How does a small protein hold on to a surface crowded with positive charge? Our target, a bacterial endonuclease, presents a largely helical site rich in arginine and lysine, with some nonpolar side chains among them. Those charged groups are comfortable in water, and a binder has to compensate for any water it displaces.

Here is the target: MKPWYVYILRCADDTLYTGITNDLEMRLRTHAEGRGAKYTRGRLPVELLYREQATSRGEATRREMAIKRLPRQGKLALVGGQGG

And here is the starting design, a 93-residue minibinder: SKAEIEEEVEAVLSYAGKVFDKAEKIKDDEEQVKFIVKKISKKLKKTKSPEVRKLVKEAMKEYISSPGDEDPDDENYKRKKLIIKAHKKVLKQ

Predicted complex (target, then binder):
């Protein structure tokens, strides 16, 4: 089974986009090539700021919902916490 | 307390994630939606705190309104549409 990921992109207008996928490299390429979400297609280029692995699609969806509840500073705090 | 409210919100969202995983095993799309609506509506009715219920519903509304992937061949897109349909039905109750 492919792992699921929750990720945050920084868009060209400095807004944040949250998504989930079971193929992060392919999904990032899709966004970068302008074939992703309407939101990111109008705001290229995009930059991967954050990713976390989830054990299932449902867990990834839970995390997506939780992250989307956060204000911008809360989302950026996640980015700061992944450094290493 | 605020911390206790957020813990309970997270617990409800965690439950919802388990419901989504179980629903994925249901072959028929409309039965998947019905299963999700039933389980989440029941969980919200058992949630005693009005503030927790309000915050969970706001999370559902945010999920519905958030930008989505426009690639219809992406399985994640199709699953997200079913979950959004279920959330809309829960919010109407």
């Amino acid at each position: 089974m492919k792992p699921w990921y929750v990720y945050i992109l920084r868009c060209a207008d400095d807004t944040l986009y949250t998504g989930i996928t079971n193929d992060l490299e392919m999904r990032l390429r899709t966004h970068a090539e302008g074939r992703g979400a309407k939101y990111t297609r109008g705001r290229l280029p995009v930059e991967l700021l954050y990713r976390e692995q989830a054990t299932s699609r449902g867990e990834a969806t839970r995390r997506e919902m939780a992250i989307k509840r956060l204000p911008r500073q809360g989302k950026l705090a996640l980015v700061g916490g992944q450094g290493g | 307390s605020k911390a206790e409210i957020e813990e309970e919100v997270e617990a409800v969202l965690s439950y919802a994630g388990k419901v989504f995983d179980k629903a994925e095993k249901i072959k028929d799309d409309e039965e998947q939606v019905k299963f999700i609506v039933k389980k989440i509506s029941k969980k919200l009715k058992k949630t005693k705190s009005p503030e927790v219920r309000k915050l969970v519903k706001e999370a559902m509304k945010e999920y519905i309104s958030s930008p989505g992937d426009e690639d219809p061949d992406d399985e994640n897109y199709k699953r997200k549409k079913l979950i959004i349909k279920a959330h809309k039905k829960v919010l109407k109750q």

All the structures and binding effects we discuss are computed predictions, not measurements. Each variant is built on, and compared with, the best design so far, which we call the working design.

## Variant 1

We begin with E6I+E10K+E75D+N76L, which is predicted to bind far worse. Originally, binder Glu6, Glu10 and Glu75 form salt bridges with target Arg69, Arg62 and Arg57, while Asn76 hydrogen-bonds to the backbone of target Ile20. Lysine reverses one charge, and leucine's side chain cannot hydrogen-bond. Either might hurt, but the variant cannot be placed reliably, so its contacts are unknown.

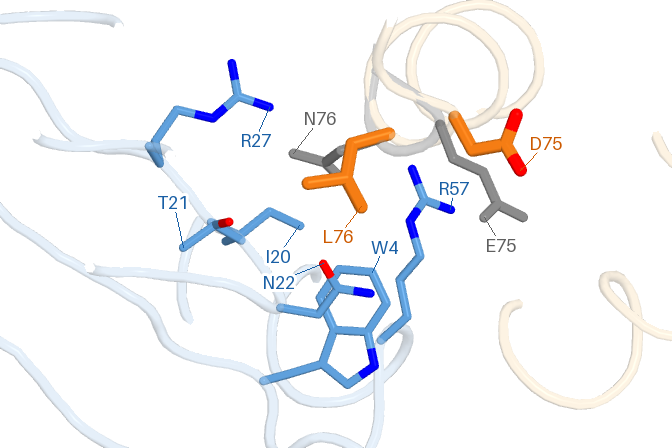
N76L and E75D near target Trp4, Ile20 and Arg57, with old side chains gray, new ones orange and target residues blue. Here and below, any dashes link polar atoms that lie close in one sampled model; the text follows the consensus of the predictions, so the two can differ.

## Variant 2

With A16M+E62I, predicted binding is better. On binder helix 1, Ala16 has no consistent contact, whereas methionine reaches target Met65. On helix 3, isoleucine rests against target Lys68, as glutamate does before it. Added nonpolar contact is a plausible explanation, though we cannot divide the credit. Both mutations enter the working design.

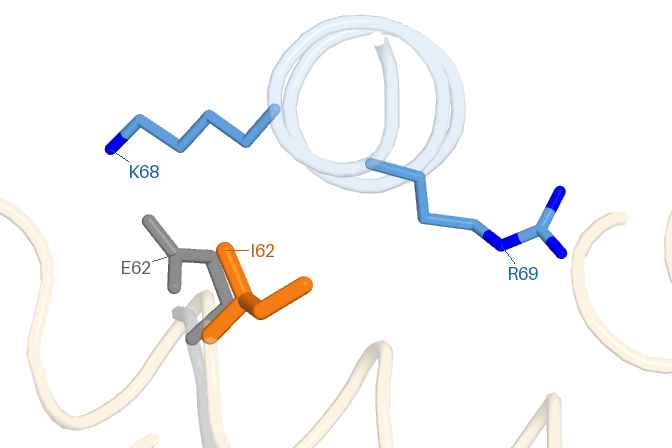
E62I beside target Lys68 and Arg69.

## Variant 3

Next comes M60W+D69V+D71F+E75Y, predicted to bind much worse. Three acids in helix 3 and the following loop disappear, and with them the salt bridges from Asp69 to target Arg27 and from Glu75 to target Arg57. The binder adopts a different pose, in which none of the new aromatic rings finds a lasting partner.

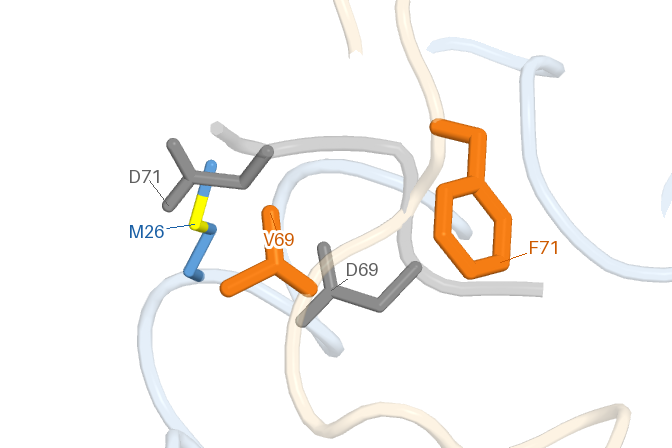
D69V and D71F near target Met26, with the old binder overlaid on the new pose.

## Variant 4

E10D+A59V+S66L+G68S also makes predicted binding far worse. It shortens the acid that pairs with target Arg62 and enlarges three small helix 3 residues, including Ala59 against target Arg69 and Ser66 against target Lys68. Crowding is conceivable, but we have no trustworthy pose to check.

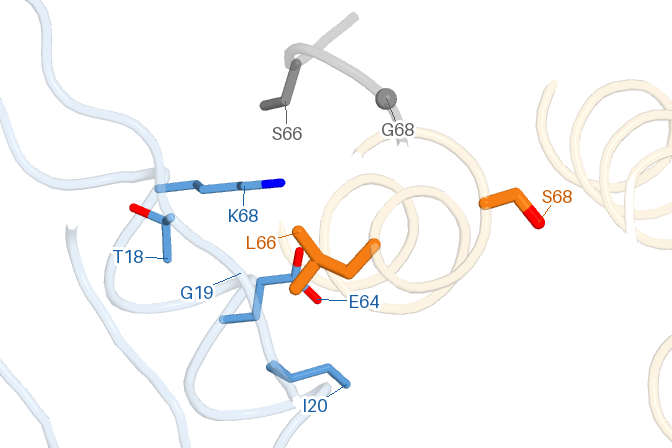
S66L and G68S near target Ile20, Glu64 and Lys68, with the variant overlaid on the earlier pose.

## Variant 5

For E10D+S66Y, the prediction is far worse binding. Asp10 loses the bridge to target Arg62. Position 66 leaves target Lys68, and its new ring meets target Trp4, Ile20 and Tyr17. Those contacts sound attractive, but notice the apparent price: the binder shifts, and Met16 and Ile62 lose their packing.

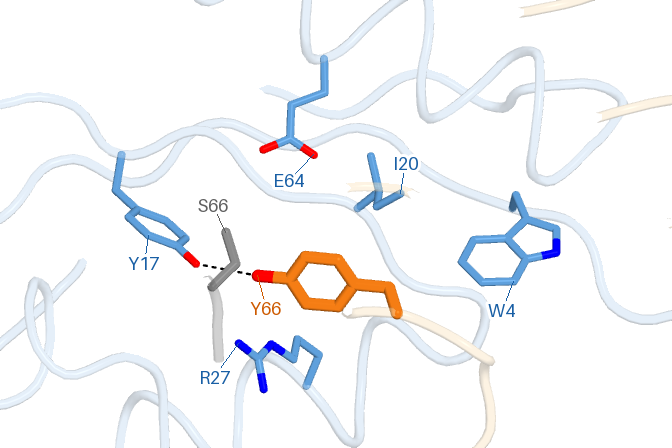
S66Y near target Trp4, Tyr17 and Ile20, with the old binder overlaid on the new pose.

## Variant 6

D21Q+A59Y+S66E+D69M is expected to bind much worse. In the working design, Asp21 on helix 1 hydrogen-bonds to target Ser56 and the backbone of target Gly58. Longer, neutral glutamine may suit that spot less well, but three helix 3 contacts are mutated too, and no dependable complex emerges.

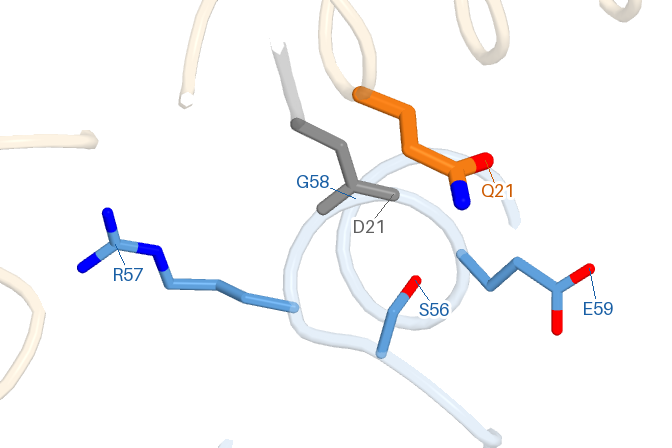
D21Q beside target Ser56 and Gly58.

## Variant 7

Under S66V+E70G, modelled binding is far worse. Ser66 gives up target Lys68, and loop residue Glu70 gives up target Lys38. The binder moves, Val66 only grazes target Arg57, and Glu10, Met16 and Ile62 lose their partners. Branched valine and flexible glycine may disturb the end of helix 3.

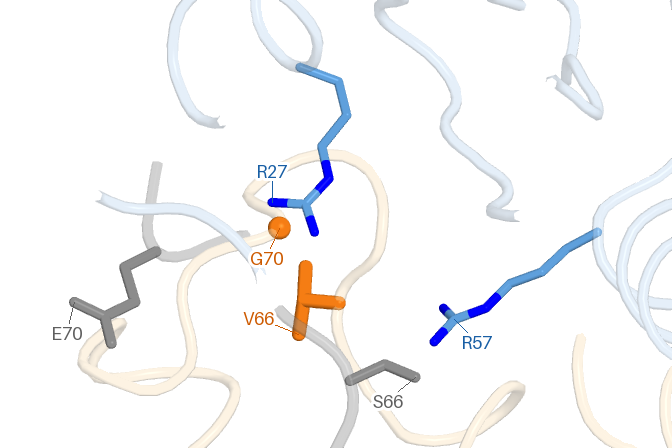
S66V and E70G near target Arg27 and Arg57, with the old binder overlaid on the new pose.

## Variant 8

Now take L13G+D69K, predicted to bind worse. Glycine removes the helix 1 side chain that lies against target Arg62 and Ala66. Lysine replaces the acid paired with target Arg27 and finds no stable contact. The pose shifts, perhaps through lost packing, charge repulsion or both.

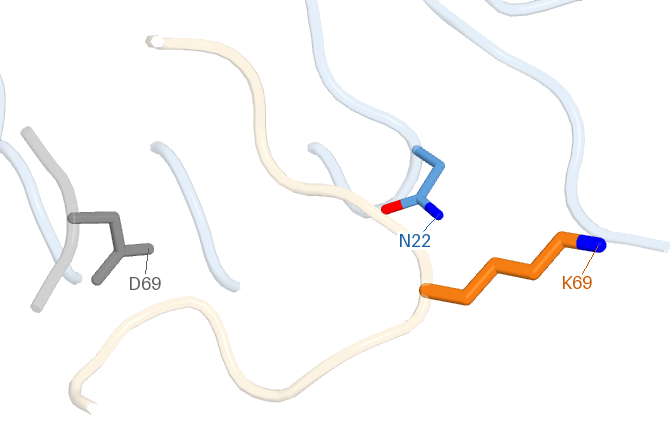
D69K near target Asn22, with the old binder overlaid on the new pose.

## Variant 9

Far worse binding is predicted for L13N+G17E+D69E. Asparagine makes the Leu13 contact polar, Glu17 adds bulk where glycine skims target Gly58 and Arg62, and Glu69 lengthens the partner of target Arg27. Without a credible pose, the cause stays open, but extra negative charge is evidently not sufficient.

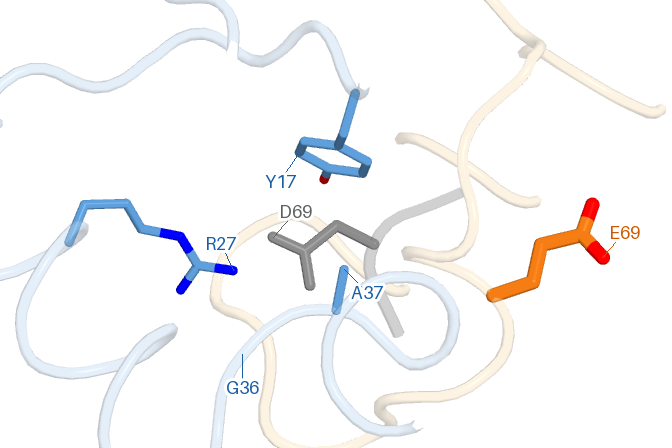
D69E near target Tyr17 and Arg27, with the variant overlaid on the earlier pose.

## Variant 10

S14A+P72E+R79T+H87M is predicted to bind better. On helix 4, Arg79 puts a positive charge beside target Arg57. Threonine keeps the contact without the charge, plausibly relieving repulsion. Met87 takes over histidine's contact with target Met65, which binder Leu13 now reaches too. Position 14 remains marginal and position 72 unengaged. No mutation is isolated, and all four join the working design.

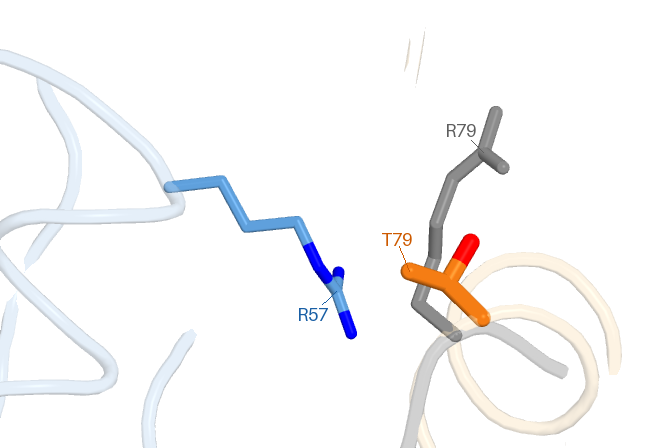
R79T beside target Arg57.

## Variant 11

Introducing A59E+M60W+I62E+D73W leaves predicted binding far worse. Glu59 gains a salt bridge to target Arg69, but position 62 no longer leans on target Lys68, and both tryptophans merely brush the surface. Binder Leu13 and Met87 also come off target Met65, so lost packing may outweigh the new ion pair.

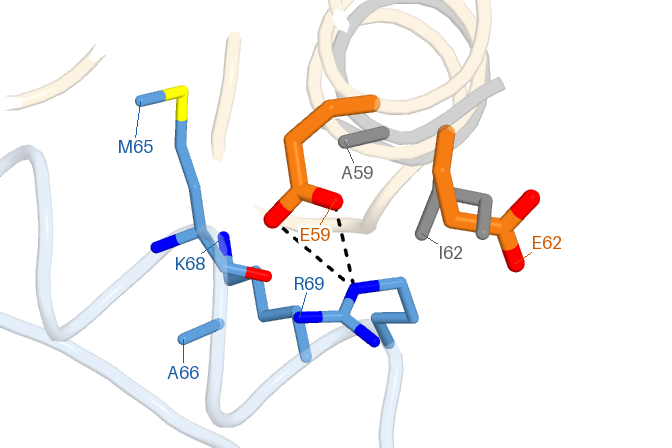
A59E and I62E near target Met65, Lys68 and Arg69.

## Variant 12

With D21Y+M60K+Y63H, we get much worse predicted binding. Tyr63 on helix 3 normally spans target Thr61, Glu64 and Met65, and histidine is smaller and more polar. Asp21's hydrogen-bonding carboxylate also goes, and Lys60 adds charge near target Met65. Any of these could matter, as the binder has no convincing placement.

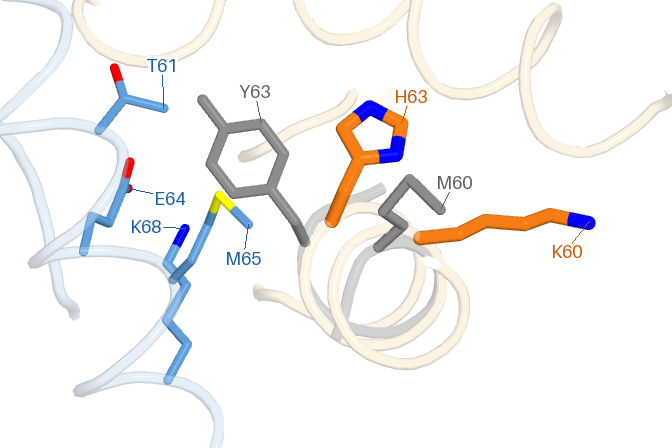
Y63H and M60K near target Thr61, Glu64 and Met65.

## Variant 13

The pair L13D+F20Y is computed to bind worse. Tyr20 retains phenylalanine's contact with target Thr61. Asp13 trades leucine's packing against target Met65 and Ala66 for contact with target Arg62 and a bridge to target Arg69. Meanwhile binder Glu6 and Glu10 lose their bridges, suggesting that the acids compete for the same arginines.

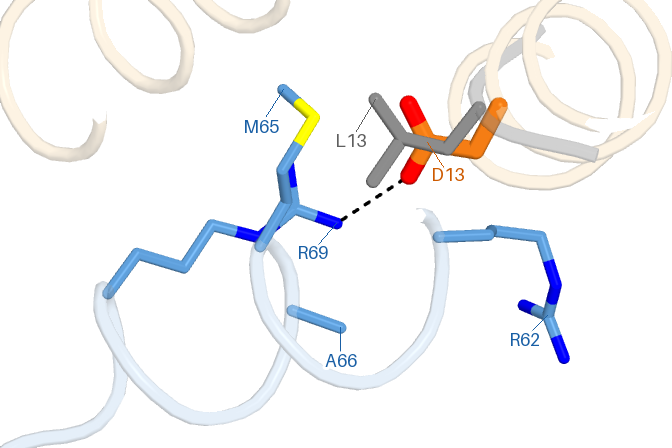
L13D among target Arg62, Met65, Ala66 and Arg69.

## Variant 14

A59L+Y63E+N76V gives far worse predicted binding. Leu59 still contacts target Arg69, and Val76 still contacts target Trp4. Suspicion therefore falls on position 63, where a broad ring becomes an acid. It pairs with target Lys68 but also sits near target Glu64, a likely source of repulsion.

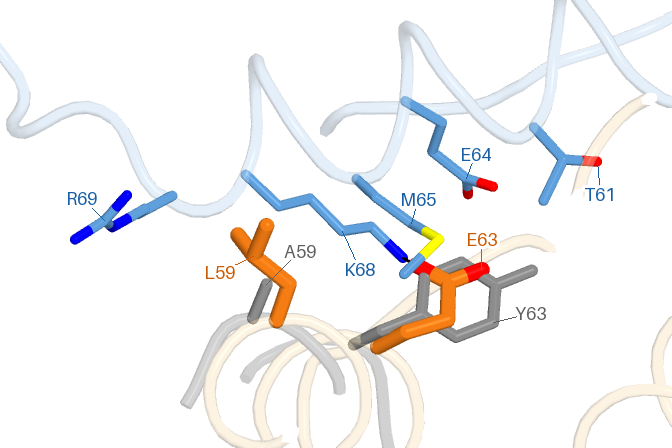
Y63E and A59L near target Glu64, Met65, Lys68 and Arg69.

## Variant 15

Consider G17S+D21N+D69H, which is predicted to bind worse. Ser17 adds hydrogen bonds to the backbone of target Gly58 and Glu59, Asn21 keeps aspartate's hydrogen bonds, and His69 makes only glancing contact. These contacts do not explain the decline, although losing two negative charges might.

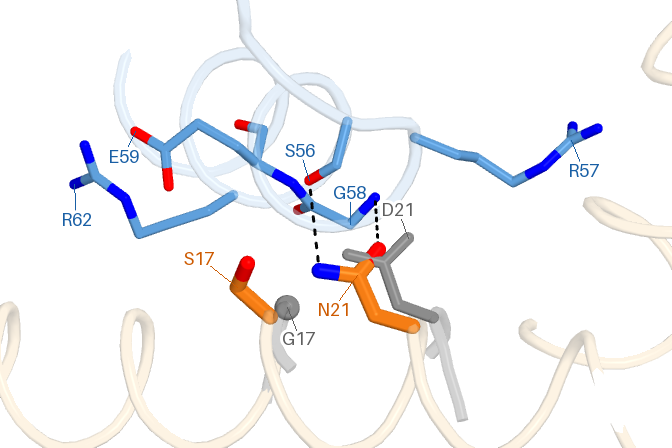
D21N and G17S beside target Ser56, Gly58 and Glu59.

## Variant 16

Predicted binding is also worse for E6Q+D21E+E72V. Gln6 cannot keep the salt bridge to target Arg69, and loop position 72 remains out of contact. Glu21 still reaches target Ser56 but loses the hydrogen bond to the backbone of target Gly58, hinting that length matters here as well as charge.

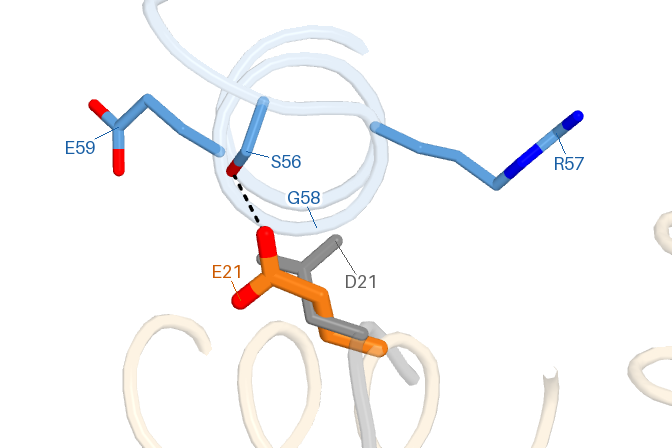
D21E beside target Ser56 and Gly58.

## Variant 17

G17K+S66V is expected to bind far worse. Lys17 lies against target Glu59 and Arg62, while Val66 loses serine's hydrogen bond and packing with target Lys68. The binder is displaced, possibly because a long side chain now occupies a spot where glycine allows close approach.

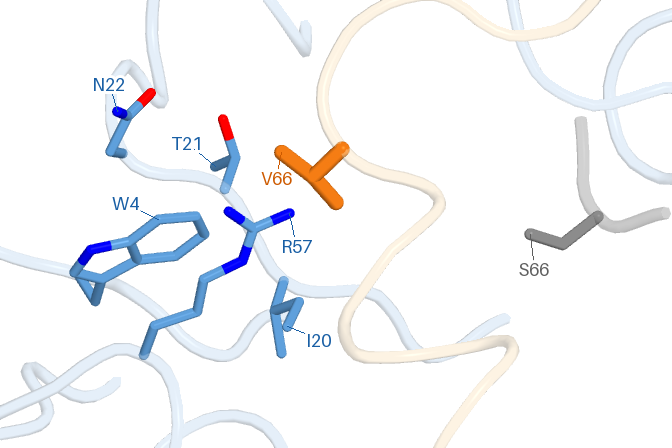
S66V near target Trp4, Ile20 and Arg57, with the old binder overlaid on the new pose.

## Variant 18

For L55D+A59H+P67L, the prediction is better binding. Leu55 scarcely reaches target Arg69, whereas aspartate forms a salt bridge to it, and binder Glu6 loses its own. His59 keeps alanine's contact with that arginine and adds target Met65. Leu67 gives up proline's contact with target Tyr39. Binder Glu58 and Ile62 also close around target Arg69, so a snugger helix 3 may explain the gain. The working design takes all three mutations.

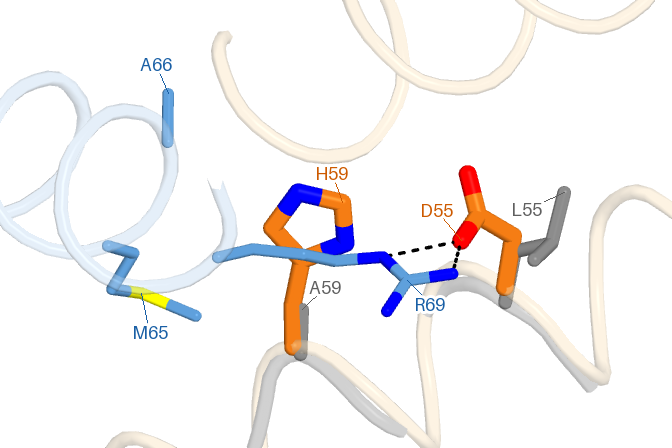
A59H and L55D near target Met65, Ala66 and Arg69.

## Variant 19

Q32K+V37T+G68D leaves predicted binding essentially unchanged. Positions 32 and 37 on helix 2 have no regular contact before or after, and position 68 only skims target Lys38 either way. That seems consistent with peripheral changes, and the working design stays as it is.

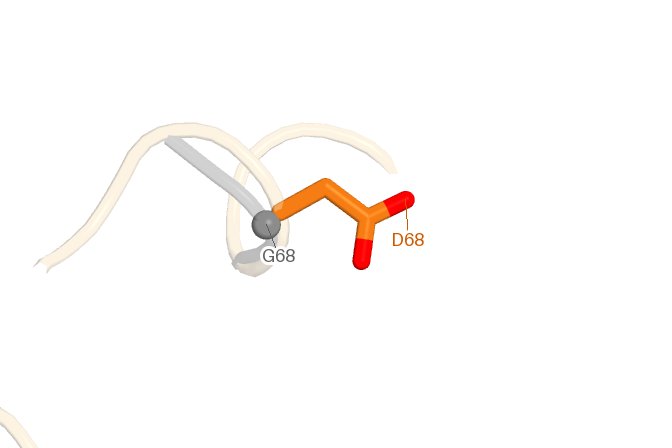
G68D, with no target residue close enough to be drawn.

## What the target wants

The best design overall is variant 18, predicted to bind far better than the start, with a confidently modelled interface. It carries S14A+A16M+L55D+A59H+E62I+P67L+P72E+R79T+H87M.

Here is its sequence: SKAEIEEEVEAVLAYMGKVFDKAEKIKDDEEQVKFIVKKISKKLKKTKSPEVRKDVKEHMKIYISSLGDEDEDDENYKTKKLIIKAMKKVLKQ

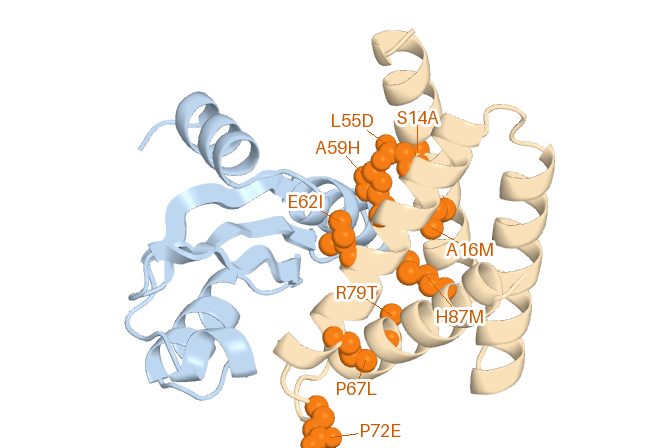
The final complex, with the target pale blue, the binder pale orange and side chains that differ from the start as orange spheres.

Because mutations always come in groups, the lessons for single positions are inferences. The predictions favor surrounding target Met65 with nonpolar or ring-shaped side chains, here binder Met16, His59, Tyr63 and Met87. Beside them, Phe20 covers target Thr61, Leu13 lies along target Arg62, and Ile62 meets target Lys68 and Arg69.

Around that center, they favor well-placed acids. Binder Glu10, Glu24, Asp55, Asp71 and Asp74 pair with target Arg62, Arg57, Arg69, Arg41 and Arg27, respectively. They also favor a short acid at binder position 21 for target Ser56 and Gly58, small residues at binder positions 17 and 66, and neutral Thr79 against target Arg57.

The predictions argue against replacing binder Tyr63, making Leu13 tiny or polar, enlarging Gly17 or Ser66, and exchanging several salt-bridging acids for hydrophobic residues. Above all, they favor new contacts that leave the packing around target Met65 in place.